The target was a YdhG-like domain-containing protein from Alphaproteobacteria, and the chain used here may be only one domain of it.

Target sequence: MSDVQAYLDALPSVTRDSIDALRSIVKAAGPDLHESIKWNAPSFALDCEDRITLGVERKGGVRAVLHRGSKRVEDHFTFDDPDGLAKWPSPDRGVLIFADASAVNANRQSLKILFTRWLEATH

The binder was a minibinder of 90 residues, which met the target through three strands, the loops beside them and two helices.

Starting binder sequence: SLNKKEQKKLKKVAKAAEKFIKKNYPHSKFEVFLVEDLIFIDLYASDDPKSKVPGMPIVISYDQIEEELKGGDYEKFLKKVFEKYEKSNQ

The structures and the changes in binding described below all came from computational models; none was measured in an experiment.

The site on the target was a strand surface edged by loops. It was rich in positive charge, with R58, K59, R63, K71, R72, K87 and R93 all within reach, while E57 was an acid among them. Between the charges lay less polar surface: W39, V65, P89, V95 and I97. In the starting model, the binder's E31, F33 and V35 (strand 1) faced R72, P89, R93, K87 and V95. Its L38, F40 and D42 (strand 2) ran across E57, R63, V95 and R93, and its P57 and V59 (strand 3) met W39 and R63. E67 and E68 on helix 2 formed salt bridges with R58, and Y85, S88 and N89 on helix 3 gathered around W39 and N40.

Each design below was compared with the current lead, the best design up to that point, and its replacements were kept only if it took over as lead.

**Design 1: P57L + V59E**

Both replacements were on binder strand 3, and together they were predicted to be neutral, so the starting design stayed the current lead. P57 had rested against target W39; L57 reached W39, H67 and R93. V59 had lain against R63, and E59 formed a salt bridge with it instead. Elsewhere, binder E31 lost its salt bridge with R72, and F40 lost its contact with R63. The new contacts may simply have been offset by those losses.

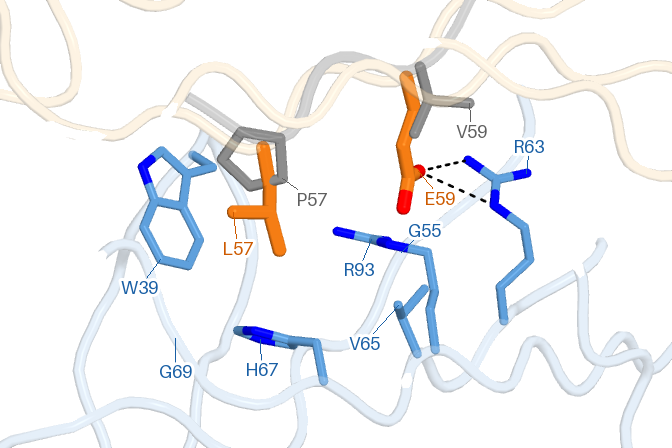
P57L + V59E on the binder, with the old side chains in gray, the new ones in orange and target residues including W39, R63, H67 and R93 in blue. Dashes in these pictures mark polar contacts in a single prediction; the text goes by what most predictions agree on, which may be fewer bonds.

**Design 2: E36D + S61E**

With these two replacements, predicted binding was improved, and the design became the current lead. E36, in the loop after strand 1, had only grazed target K87 and I97, whereas D36 formed a salt bridge with K87. On strand 3, S61 had brushed R58; E61 lay against R58 and E57, and its side chain hydrogen-bonded to the backbone of R58. Binder D37 also gained a salt bridge with K59. Acids suit so basic a surface, which may account for the gain even though E61 sat near the like charge of E57. The two contributions were not separated.

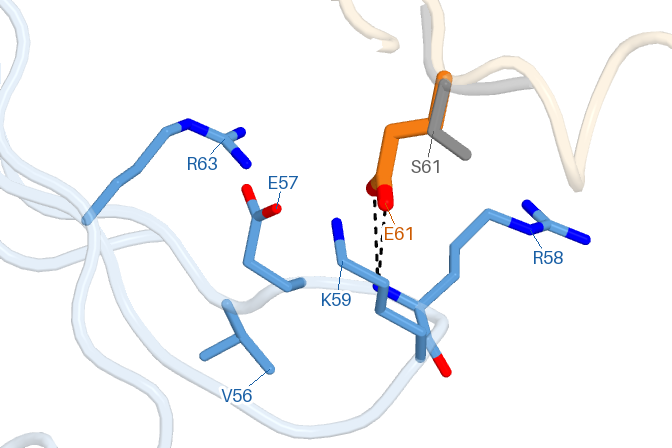
S61E on binder strand 3, near target residues E57, R58, K59 and R63.

**Design 3: P57L**

Tested alone in the new lead, this replacement was predicted to be beneficial, and it was carried forward. P57 had touched only W39 on the target, while L57 touched W39, V65 and H67. The neighboring binder residue G55 also gained a backbone hydrogen bond to W39. A larger hydrophobic side chain probably covered this patch more fully. The same replacement had brought no gain beside V59E, which hints that E59 was unhelpful, although the two backgrounds differed.

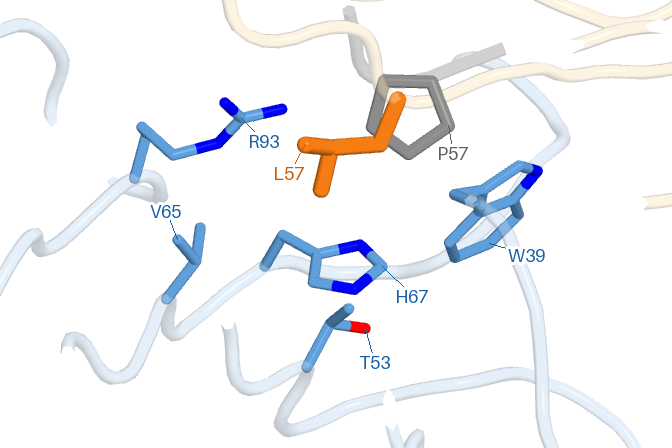
P57L on binder strand 3, with target residues W39, T53, V65, H67 and R93.

**Design 4: E31P + F40I**

This pair was predicted to bind worse, and the lead was unchanged. In the lead, E31 on strand 1 had only skimmed target R72, and P31 made no lasting contact. F40, at the center of strand 2, had lain against R63, V65 and V95, but I40 kept only V95. The smaller, non-aromatic side chain may have covered less of the surface, though the proline could also have contributed.

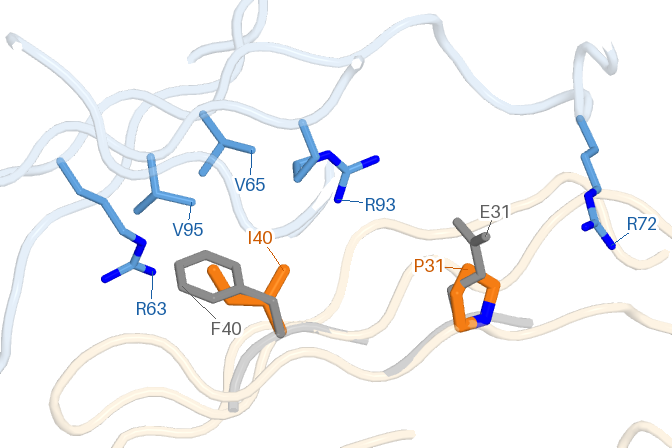
E31P + F40I on binder strands 1 and 2, with target residues R63, V65, R72, R93 and V95.

**Design 5: V35H + Y85L**

The calculation strongly disfavored this combination, and it was not adopted. V35 on strand 1 had been in contact with target K87, P89 and V95; H35 kept only K87. On helix 3, L85 still met W39, as Y85 had. Binder D36 lost its packing against K87, and F40 lost V65. Since the contact at position 85 survived, the exchange of a hydrophobic valine for a polar histidine is the likelier source of the harm, but neither replacement was tested alone.

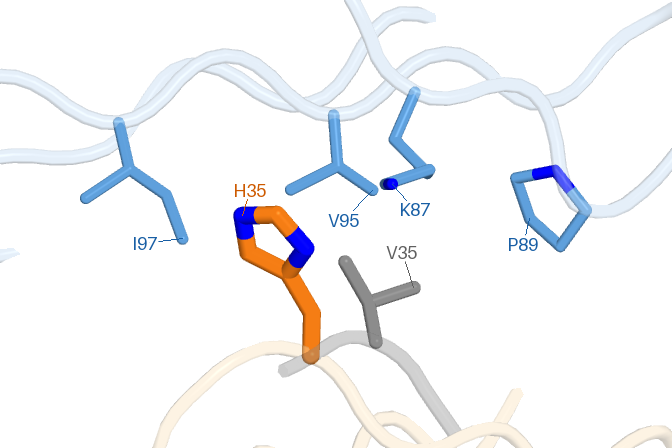
V35H on binder strand 1, with target residues K87, P89, V95 and I97.

**Design 6: K29D + F40E**

Predicted binding was reduced, so the lead stayed in place. K29, in the loop before strand 1, had formed a salt bridge with target E74 while lying against R72; D29 kept only the contact with R72. E40 gained a salt bridge with R93 and still touched V95, but the contacts F40 had made with R63 and V65 were gone. A charged side chain is a poor match for the hydrophobic surface of V65 and V95, and the new salt bridge apparently did not make up for the losses.

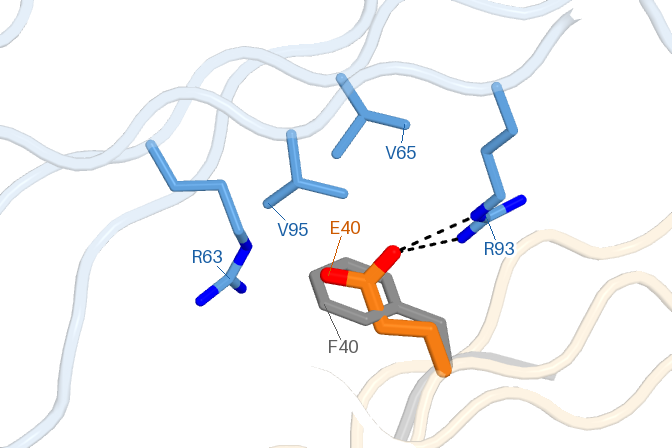
F40E on binder strand 2, with target residues R63, V65, R93 and V95.

**Design 7: S28N**

This replacement was predicted to be harmless but brought no gain, and the lead was kept. Neither S28 nor N28, in the loop before strand 1, held a lasting contact with the target. An exchange of one small polar residue for another, away from the interface, would be expected to matter little.

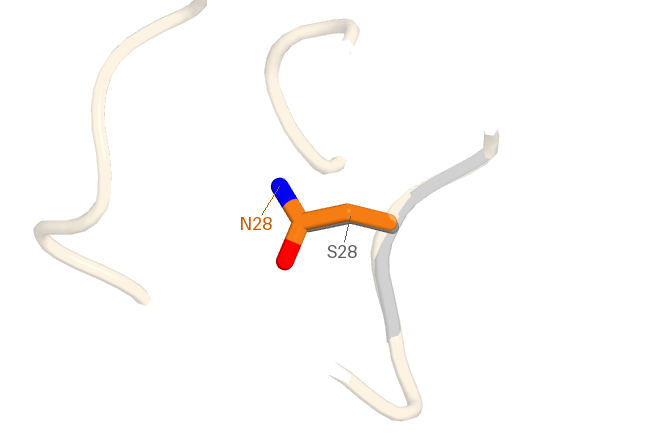
S28N in the binder loop before strand 1, with no target residue close enough to be drawn.

**Design 8: Y44V + E61R**

The pair was predicted to be strongly deleterious, and it was set aside. Y44, in the loop after strand 2, had rested against target K71 and R72; V44 kept only R72. R61 still touched E57 but lost both the packing against R58 and the hydrogen bond to its backbone. Binder Q64 lost its contact with R58 as well. Placing a positive charge beside R58, K59 and R63 probably caused repulsion, though the smaller side chain at position 44 may have added to the loss.

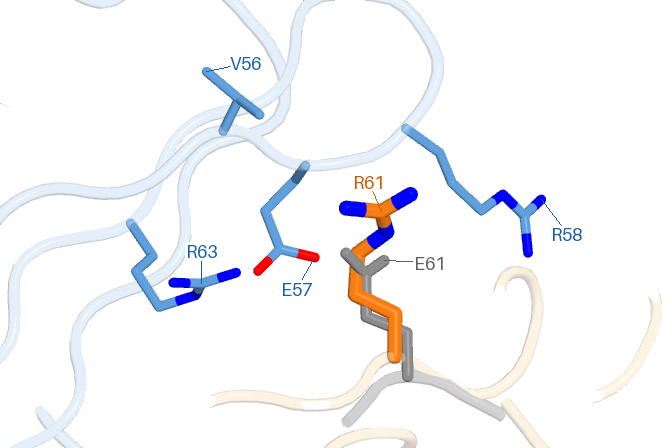
E61R on binder strand 3, with target residues V56, E57, R58 and R63.

**Design 9: F40L + Q64T**

Predicted binding was essentially unchanged, and the lead stood. L40 met target V65 and R93, whereas F40 had met R63, V65 and V95. On helix 2, T64 replaced the packing of Q64 against R58 with a hydrogen bond to the same residue. Binder E61 gained a salt bridge with R63, while S88 lost its hydrogen bond to N40. Leucine at least preserved a hydrophobic side chain at position 40, which may be why the change was tolerated.

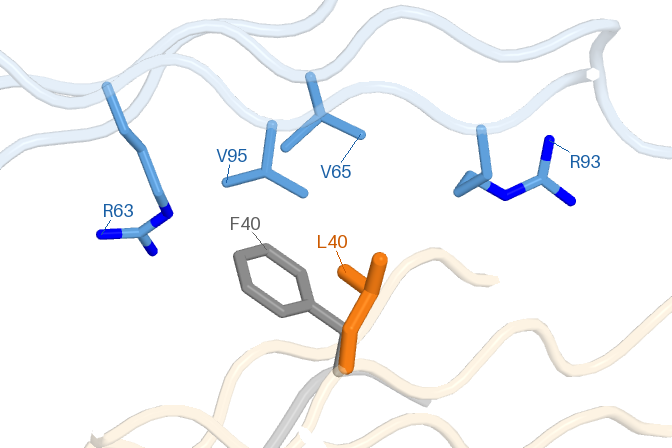
F40L on binder strand 2, with target residues R63, V65, R93 and V95.

**Design 10: L57M + E61D**

Together these strand 3 replacements were predicted to be harmful, and the lead was retained. M57 touched target W39, T53, V65 and R93 but no longer H67. D61 formed a salt bridge with R58, yet lost the hydrogen bond to the R58 backbone and the contact with E57. Binder M56 also came away from W39, and S88 from N40. With contacts both made and broken, the model gives no clear reason for the result.

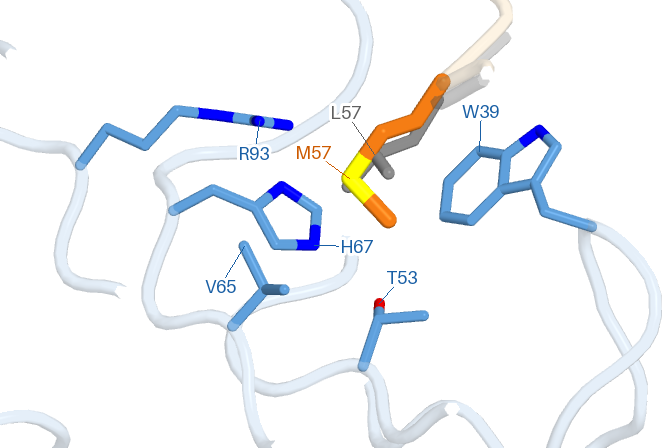
L57M on binder strand 3, with target residues W39, T53, V65, H67 and R93.

**Design 11: F40W**

This single replacement was predicted to bind much worse, so F40 remained in the lead. W40 still touched target V65 and V95 and added R93, losing only R63. These contacts do not explain so large a drop. Tryptophan is bulkier than phenylalanine, and it may have fitted poorly at the center of the interface.

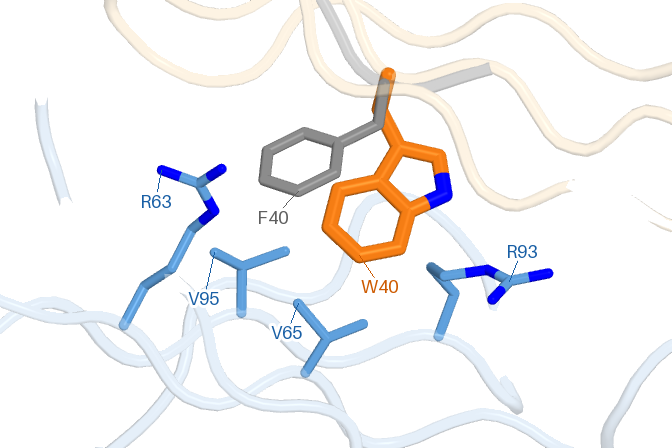
F40W on binder strand 2, with target residues R63, V65, R93 and V95.

**Design 12: F30Y + F33Y**

Both replacements were on strand 1, and the calculation placed the pair level with the lead, which did not change. Position 30 had no lasting target contact before or after. Y33 kept all the contacts of F33, with P89, S90 and R93. Tyrosine preserves the aromatic ring, which fits the neutral result.

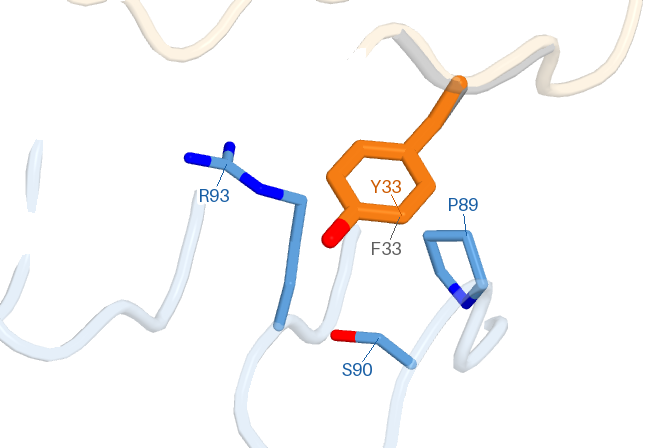
F33Y on binder strand 1, with target residues P89, S90 and R93.

**Design 13: Y44H + E61L**

This combination was predicted to be neutral, and it was not carried forward. H44 kept the contact with target R72 but lost K71. L61 touched E57 and I97, giving up R58 and the hydrogen bond to its backbone. Elsewhere, binder D37 gained a salt bridge with K87, and F40 exchanged R63 for P89 and R93. Gains and losses may have balanced, so the result does not show that either replacement was harmless by itself.

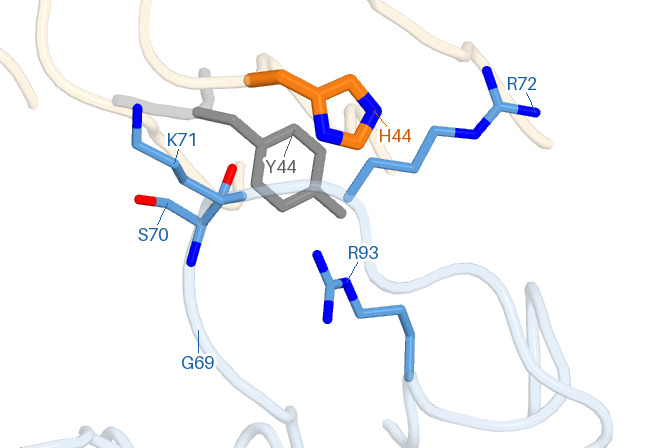
Y44H in the binder loop after strand 2, with target residues G69, S70, K71, R72 and R93.

**Design 14: F33Q + Y44W**

The pair was predicted to bind worse, and the lead held. Q33 kept target P89 but lost S90 and R93. W44 retained K71 and R72 and added S70, while binder S88 lost its hydrogen bond to N40. The loss of an aromatic side chain at position 33 is the more plausible cause, but the two replacements were not separated.

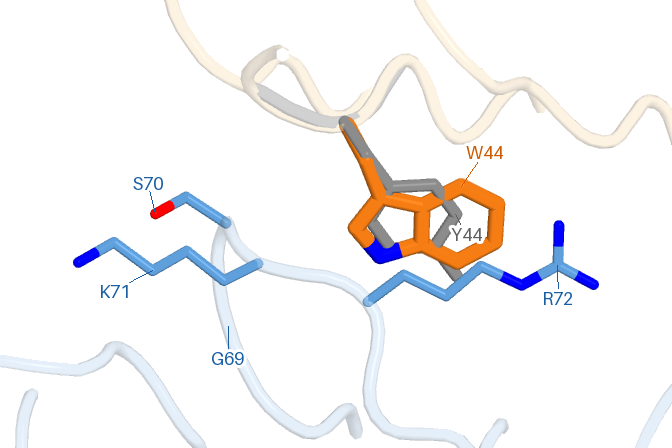
Y44W in the binder loop after strand 2, with target residues G69, S70, K71 and R72.

**Design 15: E31A + D42A**

Removing these two acids was predicted to leave binding unchanged, and the lead stayed as it was. E31 had only skimmed target R72, and A31 made no lasting contact. D42, on strand 2, had formed a salt bridge with R93, of which A42 kept no more than a slight touch. That salt bridge may therefore have contributed little overall.

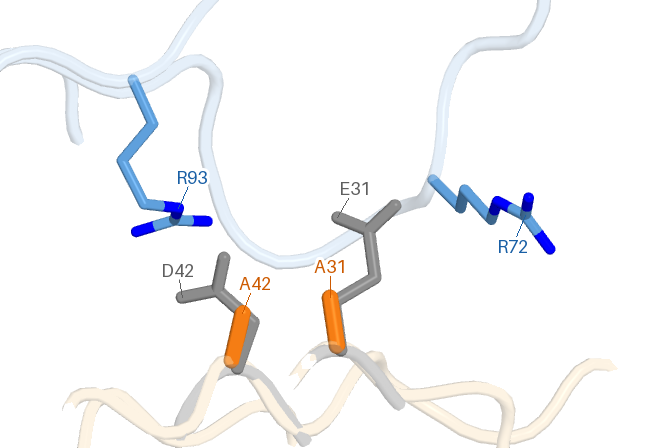
E31A + D42A on binder strands 1 and 2, with target residues R72 and R93.

**Design 16: L38H + D42F**

Both replacements were on strand 2, and together they were favored by the calculation; the design became the current lead. L38 had grazed target E57, R63 and I97, whereas H38 hydrogen-bonded to E57 and lay against E57 and I97. F42 gave up the salt bridge of D42 with R93 but rested against V65, H67 and R93. Binder E31 gained a salt bridge with R93, and E61 gained one with R63. A polar partner for E57 and a broader hydrophobic contact at position 42 could each have helped, in shares that remain unknown.

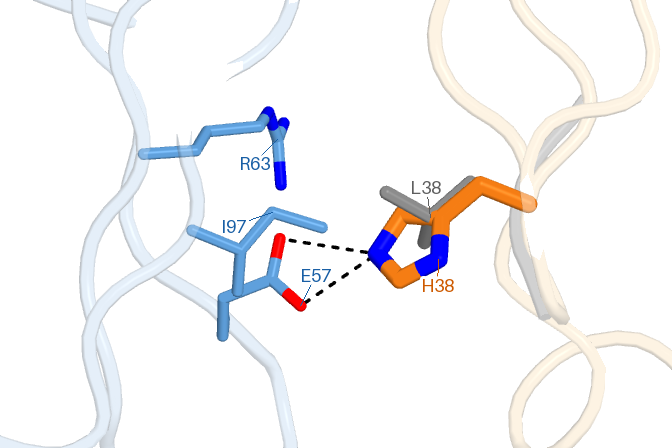
L38H on binder strand 2, with target residues E57, R63 and I97.

**Design 17: E31D + F40K**

Predicted binding was greatly reduced, and neither replacement was kept. D31 preserved the salt bridges of E31 with target R72 and R93. K40 held on to V95 but lost V65 and sat close to the like charge of R63. That repulsion, with the loss of the aromatic ring, is the likeliest reason, although E31D was not tested alone.

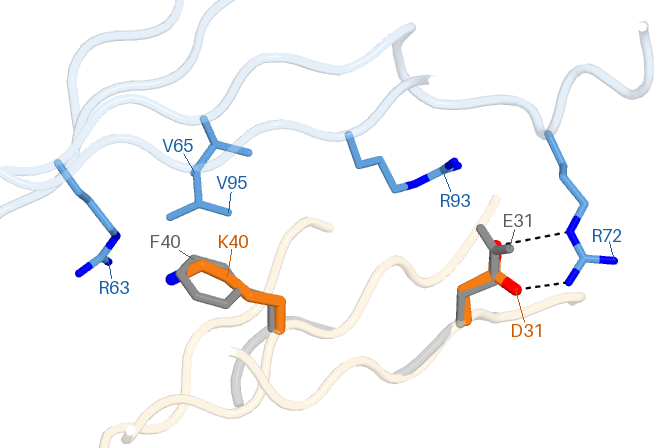
E31D + F40K on binder strands 1 and 2, with target residues R63, V65, R72, R93 and V95.

**Design 18: F33L**

This replacement was predicted to be neutral, and F33 was retained. L33 still rested against target P89 and R93, losing only S90. Leucine is also hydrophobic, and that was apparently enough here.

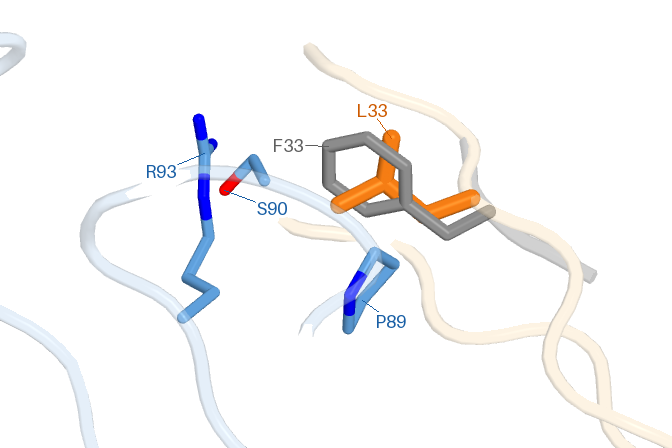
F33L on binder strand 1, with target residues P89, S90 and R93.

**The final design**

The best design overall was design 16, which carried E36D, L38H, D42F, P57L and S61E. It was predicted to bind far better than the starting design, and its interface was modelled with confidence.

Final binder sequence: SLNKKEQKKLKKVAKAAEKFIKKNYPHSKFEVFLVDDHIFIFLYASDDPKSKVPGMLIVIEYDQIEEELKGGDYEKFLKKVFEKYEKSNQ

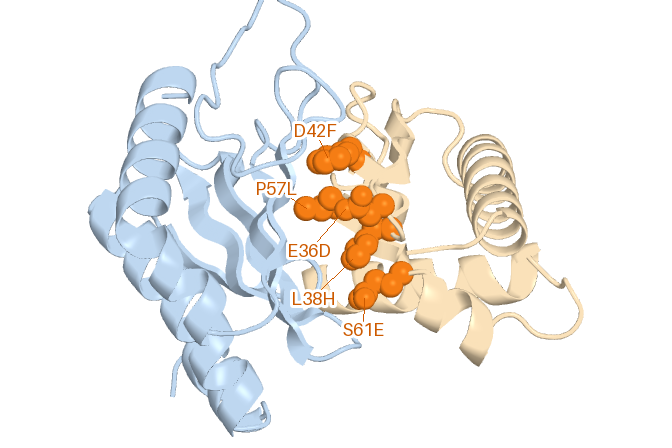
The whole final complex, with the target in pale blue, the binder in pale orange and the side chains that differ from the start as orange spheres.

**What this target wants from a binder**

The predictions favor a hydrophobic center with acids placed around it. Position 40, facing target R63, V65 and V95, carried much of the interface. Phenylalanine was never bettered there; leucine was tolerated alongside Q64T, tryptophan alone was strongly disfavored, and the designs with isoleucine, glutamate or lysine all fared worse. Position 33, against P89 and R93, accepted phenylalanine, tyrosine or leucine, while glutamine appeared in a weaker design. Position 35 probably needs a hydrophobic side chain too, though histidine was tried there only together with Y85L.

At position 57, leucine is the best-supported choice, since it improved on proline when tested alone beside W39, V65 and H67. Phenylalanine at 42 and histidine at 38, facing E57, were favored as a pair.

Acids at 36 and 61, near K87 and R58, were likewise favored together. Position 61 appears sensitive: aspartate and arginine both came in worse designs, and leucine in a neutral one. Not every salt bridge paid, however. Losing the one from D42 cost nothing in the E31A + D42A design, and gaining one through F40E did not rescue that design.

What the predictions advise against is positive charge facing the target's arginines and lysines, and charge or excess bulk at position 40.